# Reading mutations at a nanobody interface with thymidylate synthase

The target is thymidylate synthase from Bacilli: MDIVEEALCFGWVDGLHKSSDETGLAQRLTPRKENSNWTELNKERARRLIKLGLMTDEGQKVLPDLSPKSFKIIKPVKRALKRDPKVWDNFNQFPDLYQRVRVDGVQSRLKFSKPQSYKHRLHKLVKKTRANEMYGGWCDNGRLLHY

The starting nanobody, numbered sequentially along its chain: EVQLLESGGGEVQPGGSLRLSCAASGFISSFVRMSWYRQAPGKQREWVSTILRDGNTNYAESVKGRFTISRDNAKNTLYLQMSSLRAEDTAVYYCAAKKVNDDGFGGRPGDEGYYWGQGTLVTVKP

A model of the two together, with the target as the first chain:
Amino acid sequence: MDIVEEALCFGWVDGLHKSSDETGLAQRLTPRKENSNWTELNKERARRLIKLGLMTDEGQKVLPDLSPKSFKIIKPVKRALKRDPKVWDNFNQFPDLYQRVRVDGVQSRLKFSKPQSYKHRLHKLVKKTRANEMYGGWCDNGRLLHY
Amino acid sequence: EVQLLESGGGEVQPGGSLRLSCAASGFISSFVRMSWYRQAPGKQREWVSTILRDGNTNYAESVKGRFTISRDNAKNTLYLQMSSLRAEDTAVYYCAAKKVNDDGFGGRPGDEGYYWGQGTLVTVKP
């Protein structure tokens, strides 16, 4: 059971909630505001819930732009990944979802004015990518890869 | 412009084997991943298998142990060796490939940097 998937089924970005086995969980509750900050991981969870028929009319009203082109890598992050051809090659072989989730995790630190955290996260991404290693949660134990 | 052309489909009895090929008009070594998808009549297209540039492979659970993906860079060709075929394997099989994408992150048909063939039909008789 993925606690993060359960939280999304209630329509909450930050909330923890009960198991998503109950089909009504995505219908729960307090709509997020129109300007809610959506992570790339939560966007993919929403895409899956829509495909599975679990997203309600109320949940639908608060969705962000879910188009594939809604997320872009910024120049400083792209430059850092491209500096070493080995890093760039490894990064592009990782699943597209992983690429989006990790880059979003780095870029959000600038969006929220956390430049020290941004530098640390970018360094970790480059280091792990050079080693050809993925890290962190990104696929909900595979559920986001095969739906 | 990259073009992908599948071949090797046909009719086969249950338990039989087929080898699908996907010929590329561009350099296959420039793709970071190549995949097979399939679509049965009336169903959504589903992922079957992927091979990465570094040679790592992955399979859908439904085909694991029966299908083998491979590629030959010198021949610019992706393969899918299918064995122990079942009626539920009947579908149009599609080759797909992804290049490095500088402008965004694709993962779906129609995304920039993804290329698709027109498909080859595999029919496993009841």
């Amino acid at each position: 059971m993925d606690i993060v998937e359960e939280a999304l089924c209630f329509g909450w970005v930050d909330g923890l909630h009960k198991s998503s086995d109950e089909t009504g969980l995505a219908q729960r509750l307090t709509p997020r505001k129109e300007n809610s900050n959506w992570t790339e991981l939560n966007k993919e969870r929403a895409r899956r819930l829509i495909k599975l028929g679990l997203m309600t009319d109320e949940g639908q009203k608060v969705l962000p732009d879910l188009s594939p082109k809604s997320f872009k890598i910024i120049k400083p992050v792209k430059r850092a990944l491209k500096r070493d051809p080995k890093v760039w090659d490894n990064f592009n072989q990782f699943p597209d979802l992983y690429q989006r989730v990790r880059v979003d995790g780095v870029q959000s630190r600038l969006k929220f004015s956390k430049p020290q955290s941004y530098k640390h996260r970018l360094h970790k991404l480059v280091k792990k990518t050079r080693a050809n290693e993925m890290y962190g949660g990104w696929c909900d134990n595979g559920r986001l890869l095969h739906y | 412009e990259v073009q992908l052309l599948e071949s090797g489909g046909g009719e086969v009895q249950p338990g039989g084997s087929l080898r699908l090929s996907c010929a590329a008009s561009g350099f296959i070594s420039s793709f970071v991943r190549m995949s097979w998808y399939r679509q049965a009549p009336g169903k959504q297209r589903e992922w079957v298998s992927t091979i990465l540039r570094d040679g790592n492979t992955n399979y859908a659970e439904s085909v694991k142990g029966r299908f083998t993906i491979s590629r030959d860079n010198a021949k610019n060709t992706l393969y899918l060796q299918m064995s122990s075929l079942r009626a539920e394997d009947t579908a149009v099989y599609y080759c797909a490939a992804k290049k490095v994408n500088d402008d965004g992150f694709g993962g779906r048909p129609g995304d920039e940097g993804y290329y698709w063939g027109q498909g080859t039909l595999v029919t496993v008789k009841p």

All structures and outcomes here are computed predictions, untested by experiment.

## 1. D102E

Problem: In the binder's CDR3 loop, D102 hydrogen-bonds through its backbone to target K78. What does a longer acidic side chain do?

Solution: Predicted binding is about the same, so the starting design remains the baseline. E102 keeps the bond and adds salt bridges to target K78 and K82. Binder R108 loses its bridge to target E44, which may offset the gains.

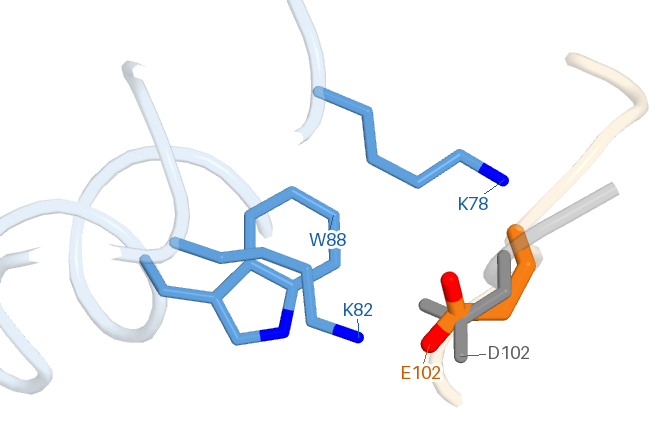
D102E near target K78, K82 and W88, with the old side chain gray, the new one orange and target residues blue. Dashes in these pictures mark polar contacts in a single prediction; the text counts only contacts that most of the models share.

## 2. V100S

Problem: V100 in CDR3 rests against target W88 and N92. How does a small, polar serine compare?

Solution: The mutant is inferior by the score. It cannot be placed confidently on the target, but valine's nonpolar surface probably suits the tryptophan ring better than a hydroxyl does.

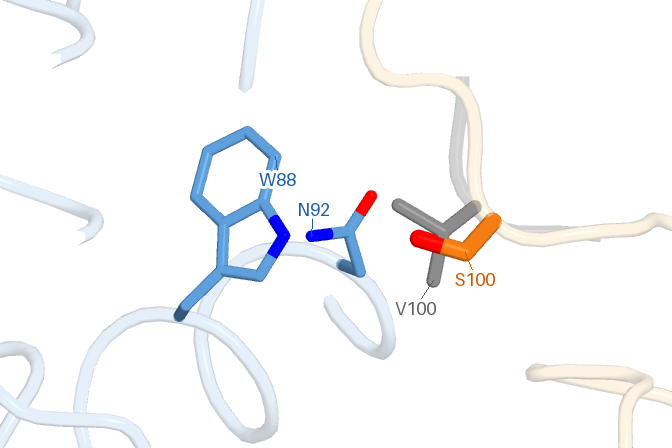
V100S beside target W88 and N92.

## 3. G104Y

Problem: G104 in CDR3 has no consistent contact with the target. What happens when it becomes tyrosine?

Solution: Predicted binding is stronger, and G104Y joins the baseline. Y104 lies against target K69, although binder F105 loses contact with target R100. The ring plausibly covers the hydrocarbon part of the lysine.

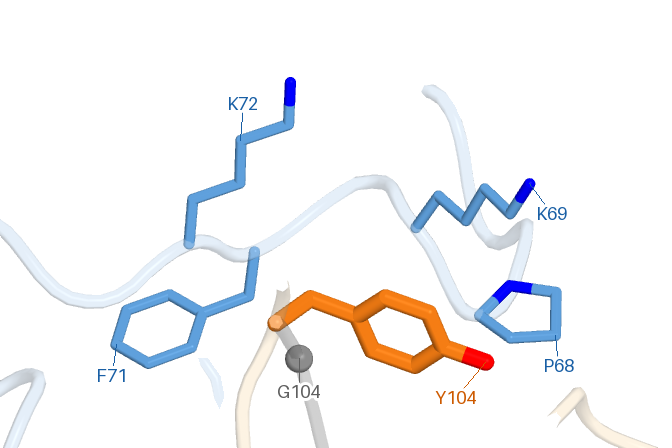
G104Y with target P68, K69, F71 and K72.

## 4. G106A

Problem: The backbone of CDR3 residue G106 hydrogen-bonds to target R100. Does adding a methyl group matter?

Solution: The score hardly moves, and glycine stays. A106 only grazes target D96 and R100, while binder F105 regains its contact with R100, perhaps compensating for the lost bond.

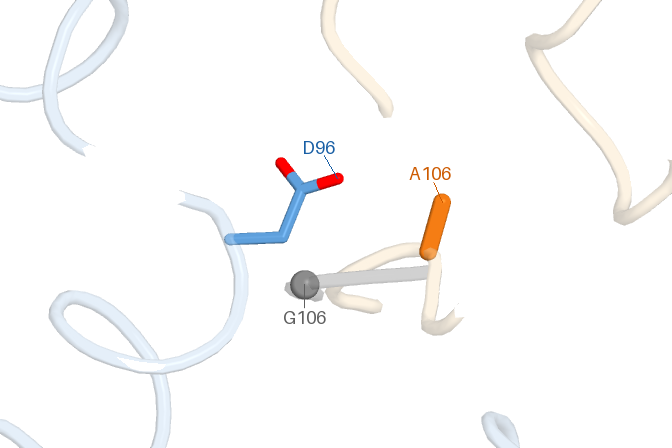
G106A near target D96, with the old binder overlaid on the new pose.

## 5. R33T

Problem: R33 in CDR1 forms a salt bridge with target D96 and hydrogen-bonds to the backbone of target F94. What follows from substituting threonine?

Solution: The mutation is predicted to impair binding severely. No reliable pose emerges. Threonine is short and uncharged, so it probably cannot replace either interaction.

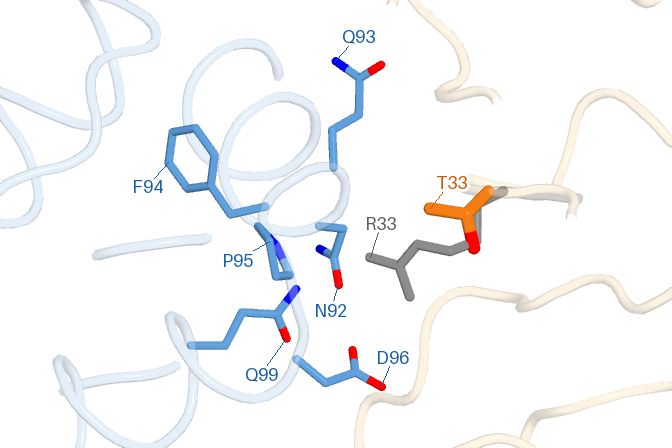
R33T with target F94, D96 and their neighbors.

## 6. K98N

Problem: K98 in CDR3 also lies against target D96 and pairs with its charge. How does neutral asparagine fare?

Solution: Predicted binding is far weaker, and the binder's placement becomes uncertain. Together with R33T, this suggests that target D96 needs both positive partners.

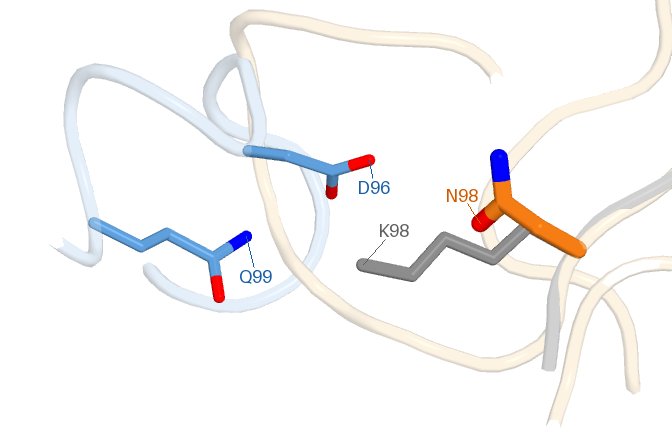
K98N near target D96 and Q99, with the mutant overlaid on the earlier design's pose.

## 7. R108D

Problem: R108 in CDR3 bridges to target E44 and hydrogen-bonds to Y147. It also sits near the target's positive R47 and R100, touching R47. What does reversing its charge do?

Solution: The reversal is expected to hurt. D108 finds no lasting contact, and binder D111 leaves target P68. Aspartate may be too short to use the nearby arginines, and E44 may repel it.

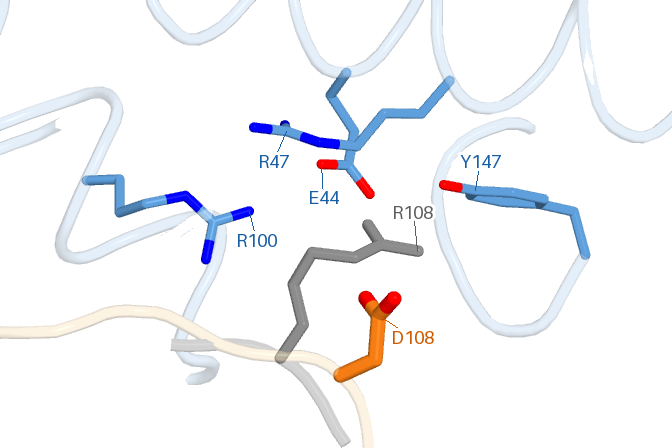
R108D among target E44, R47, R100 and Y147.

## 8. G107R

Problem: G107 in CDR3 makes a backbone hydrogen bond to target R100. What is the effect of arginine here?

Solution: This mutant is inferior to the baseline by the score. R107 loses the bond and merely brushes target D96 and R100. Another positive charge may be unwelcome in an area already rich in arginine.

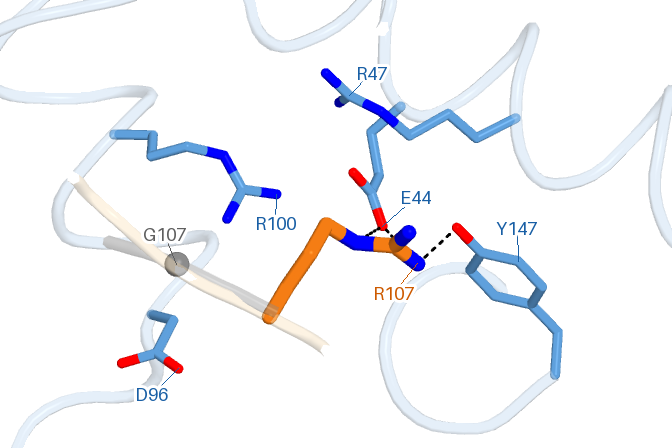
G107R with target E44, R47, D96, R100 and Y147.

## 9. Y104D

Problem: Binder Y104 leans on target K69. How does an acid compare with a ring beside this lysine?

Solution: Predicted binding weakens. D104 forms a salt bridge with target K72 but gives up the K69 packing. An exposed charge pair competes with water and may be worth less than the ring's contact.

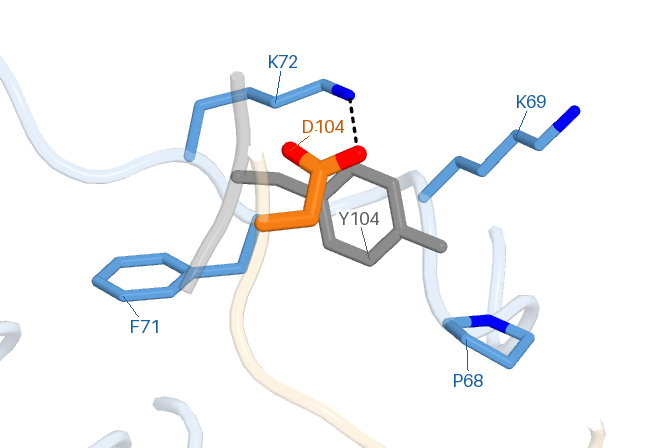
Y104D beside target P68, K69, F71 and K72.

## 10. Y104W

Problem: What if the same tyrosine, still against target K69, becomes the larger tryptophan?

Solution: The mutation is expected to hurt, so tyrosine stays. W104 touches both P68 and K69 on the target, and binder F105 and R108 gain packing too. These added contacts do not explain the result.

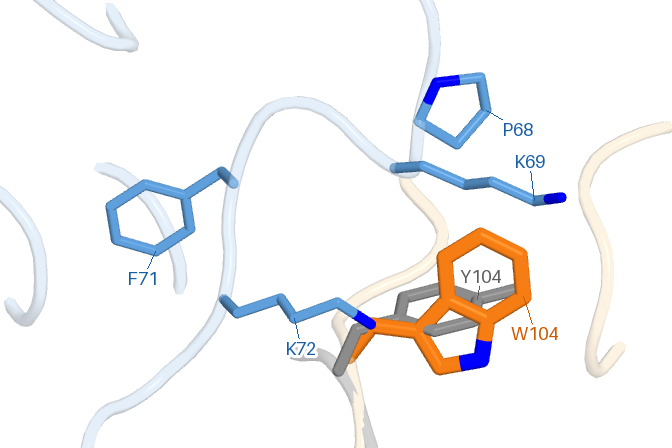
Y104W beside target P68, K69, F71 and K72.

## 11. F105V

Problem: F105 in CDR3 sits on a largely hydrophobic patch formed by target I73, F91, Q99 and V103. What does the smaller valine do there?

Solution: F105V is predicted to improve binding and enters the baseline. V105 keeps those contacts and adds packing and a backbone hydrogen bond with target F71. Binder D103 pairs its backbone with target I73, binder D102 bridges to target K78, and framework Q44 meets target K51, though binder R108 loses its bond to target Y147. The smaller side chain may let the loop settle closer.

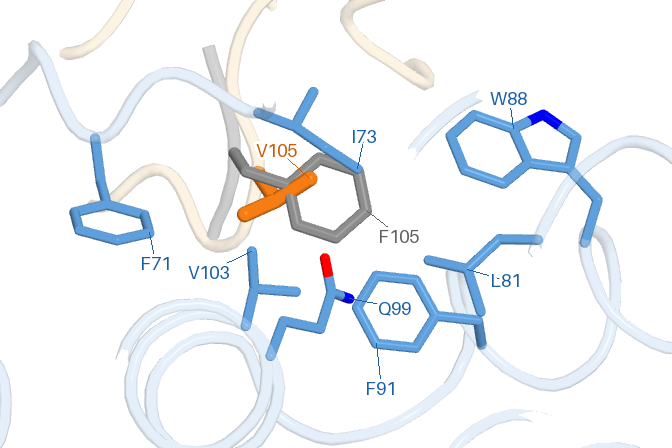
F105V amid target residues including F71, I73, F91, Q99 and V103.

## 12. K98H

Problem: Binder K98 still touches target D96 and forms a salt bridge with it. How does histidine behave in its place?

Solution: Predicted binding is weaker. H98 scarcely reaches D96, and the bridge from binder D102 to target K78 disappears. Like asparagine, histidine is shorter than lysine and usually neutral, which probably accounts for the loss.

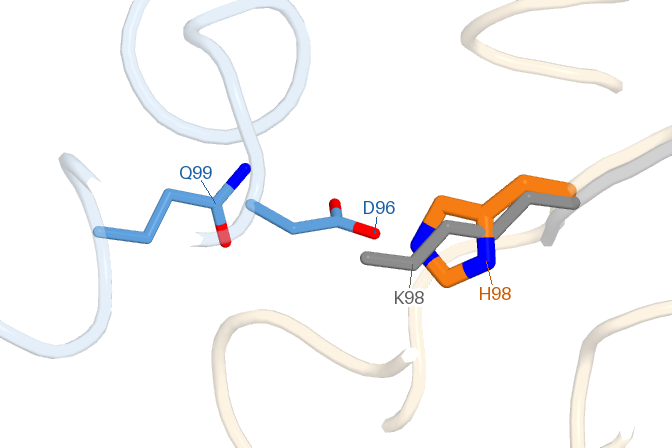
K98H near target D96 and Q99.

## 13. G107L

Problem: In the present baseline, binder G107 only skims target D96 and R100. Does leucine change anything?

Solution: The mutant is about level by the score, and glycine is retained. L107 makes only glancing contact with target P68 and D96, while binder Y104 trades target S70 for K69. The added bulk seems to find little to grip.

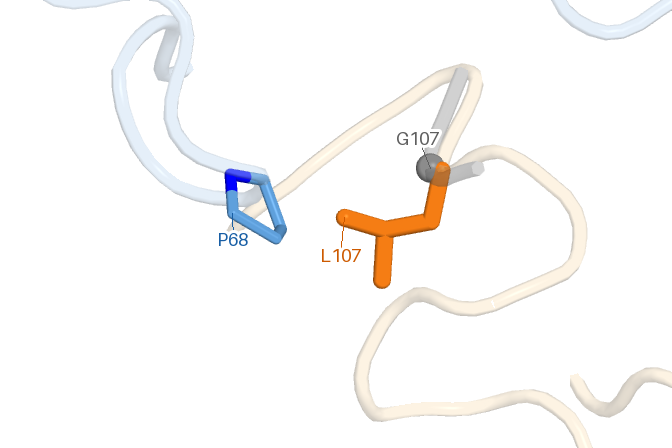
G107L beside target P68.

## 14. G107H

Problem: What if that glycine, with its faint contacts to target D96 and R100, becomes histidine?

Solution: G107H is predicted to impair binding. H107 lies against target P68 and hydrogen-bonds to its backbone, but binder V105 loses its backbone bond to target F71. Leucine preserves that bond, so its loss may be the cost. Both mutants drop the bridge from binder D102 to target K78.

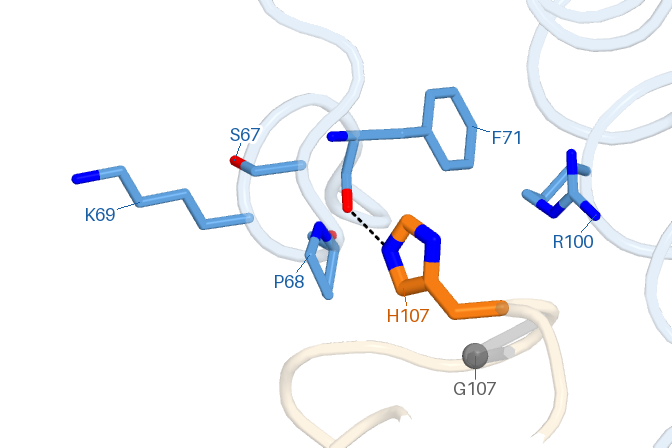
G107H with target S67, P68, K69, F71 and R100.

## 15. D54N

Problem: D54 in CDR2 touches target Q93 and bonds to it through the binder's backbone. What comes of exchanging the acid for its amide?

Solution: The mutant is superior by the score and becomes the baseline. N54 keeps the same contacts, while binder Q44 loses its packing against target K51 and binder Y114 its bond to target D96. Contacts offer no clear explanation, though a neutral group may be cheaper to bury.

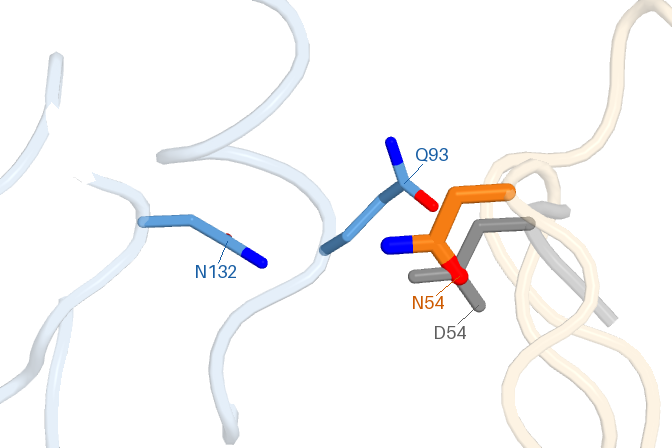
D54N near target Q93 and N132.

## What the predictions favor

The best design overall carries D54N/G104Y/F105V: EVQLLESGGGEVQPGGSLRLSCAASGFISSFVRMSWYRQAPGKQREWVSTILRNGNTNYAESVKGRFTISRDNAKNTLYLQMSSLRAEDTAVYYCAAKKVNDDYVGGRPGDEGYYWGQGTLVTVKP

It is far superior to the start by the score, and its interface is predicted with moderate confidence.

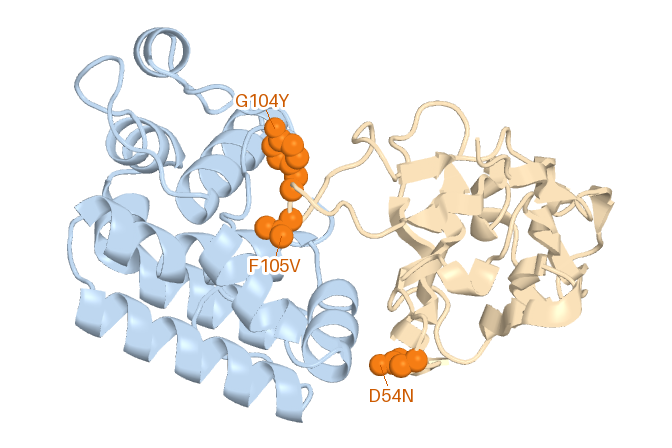
The final complex, with the target pale blue, the binder pale orange and side chains that differ from the start as orange spheres.

The predictions favor long, positive side chains at binder positions 33 and 98, both paired with target D96. R33T and K98N cause the largest predicted losses. Valine is preferred to serine at 100, against target W88, and arginine to aspartate at 108, opposite target E44.

Within CDR3, fit appears to matter more than size. Tyrosine is favored over glycine, aspartate and tryptophan at 104, beside target K69. Compact valine suits the hydrophobic patch at 105, and no tested replacement surpasses glycine at 106 or 107. In CDR2, neutral asparagine is favored at 54, next to target Q93.

The predictions argue against removing either positive partner of target D96, placing acids at binder 104 or 108, or putting arginine or histidine at 107.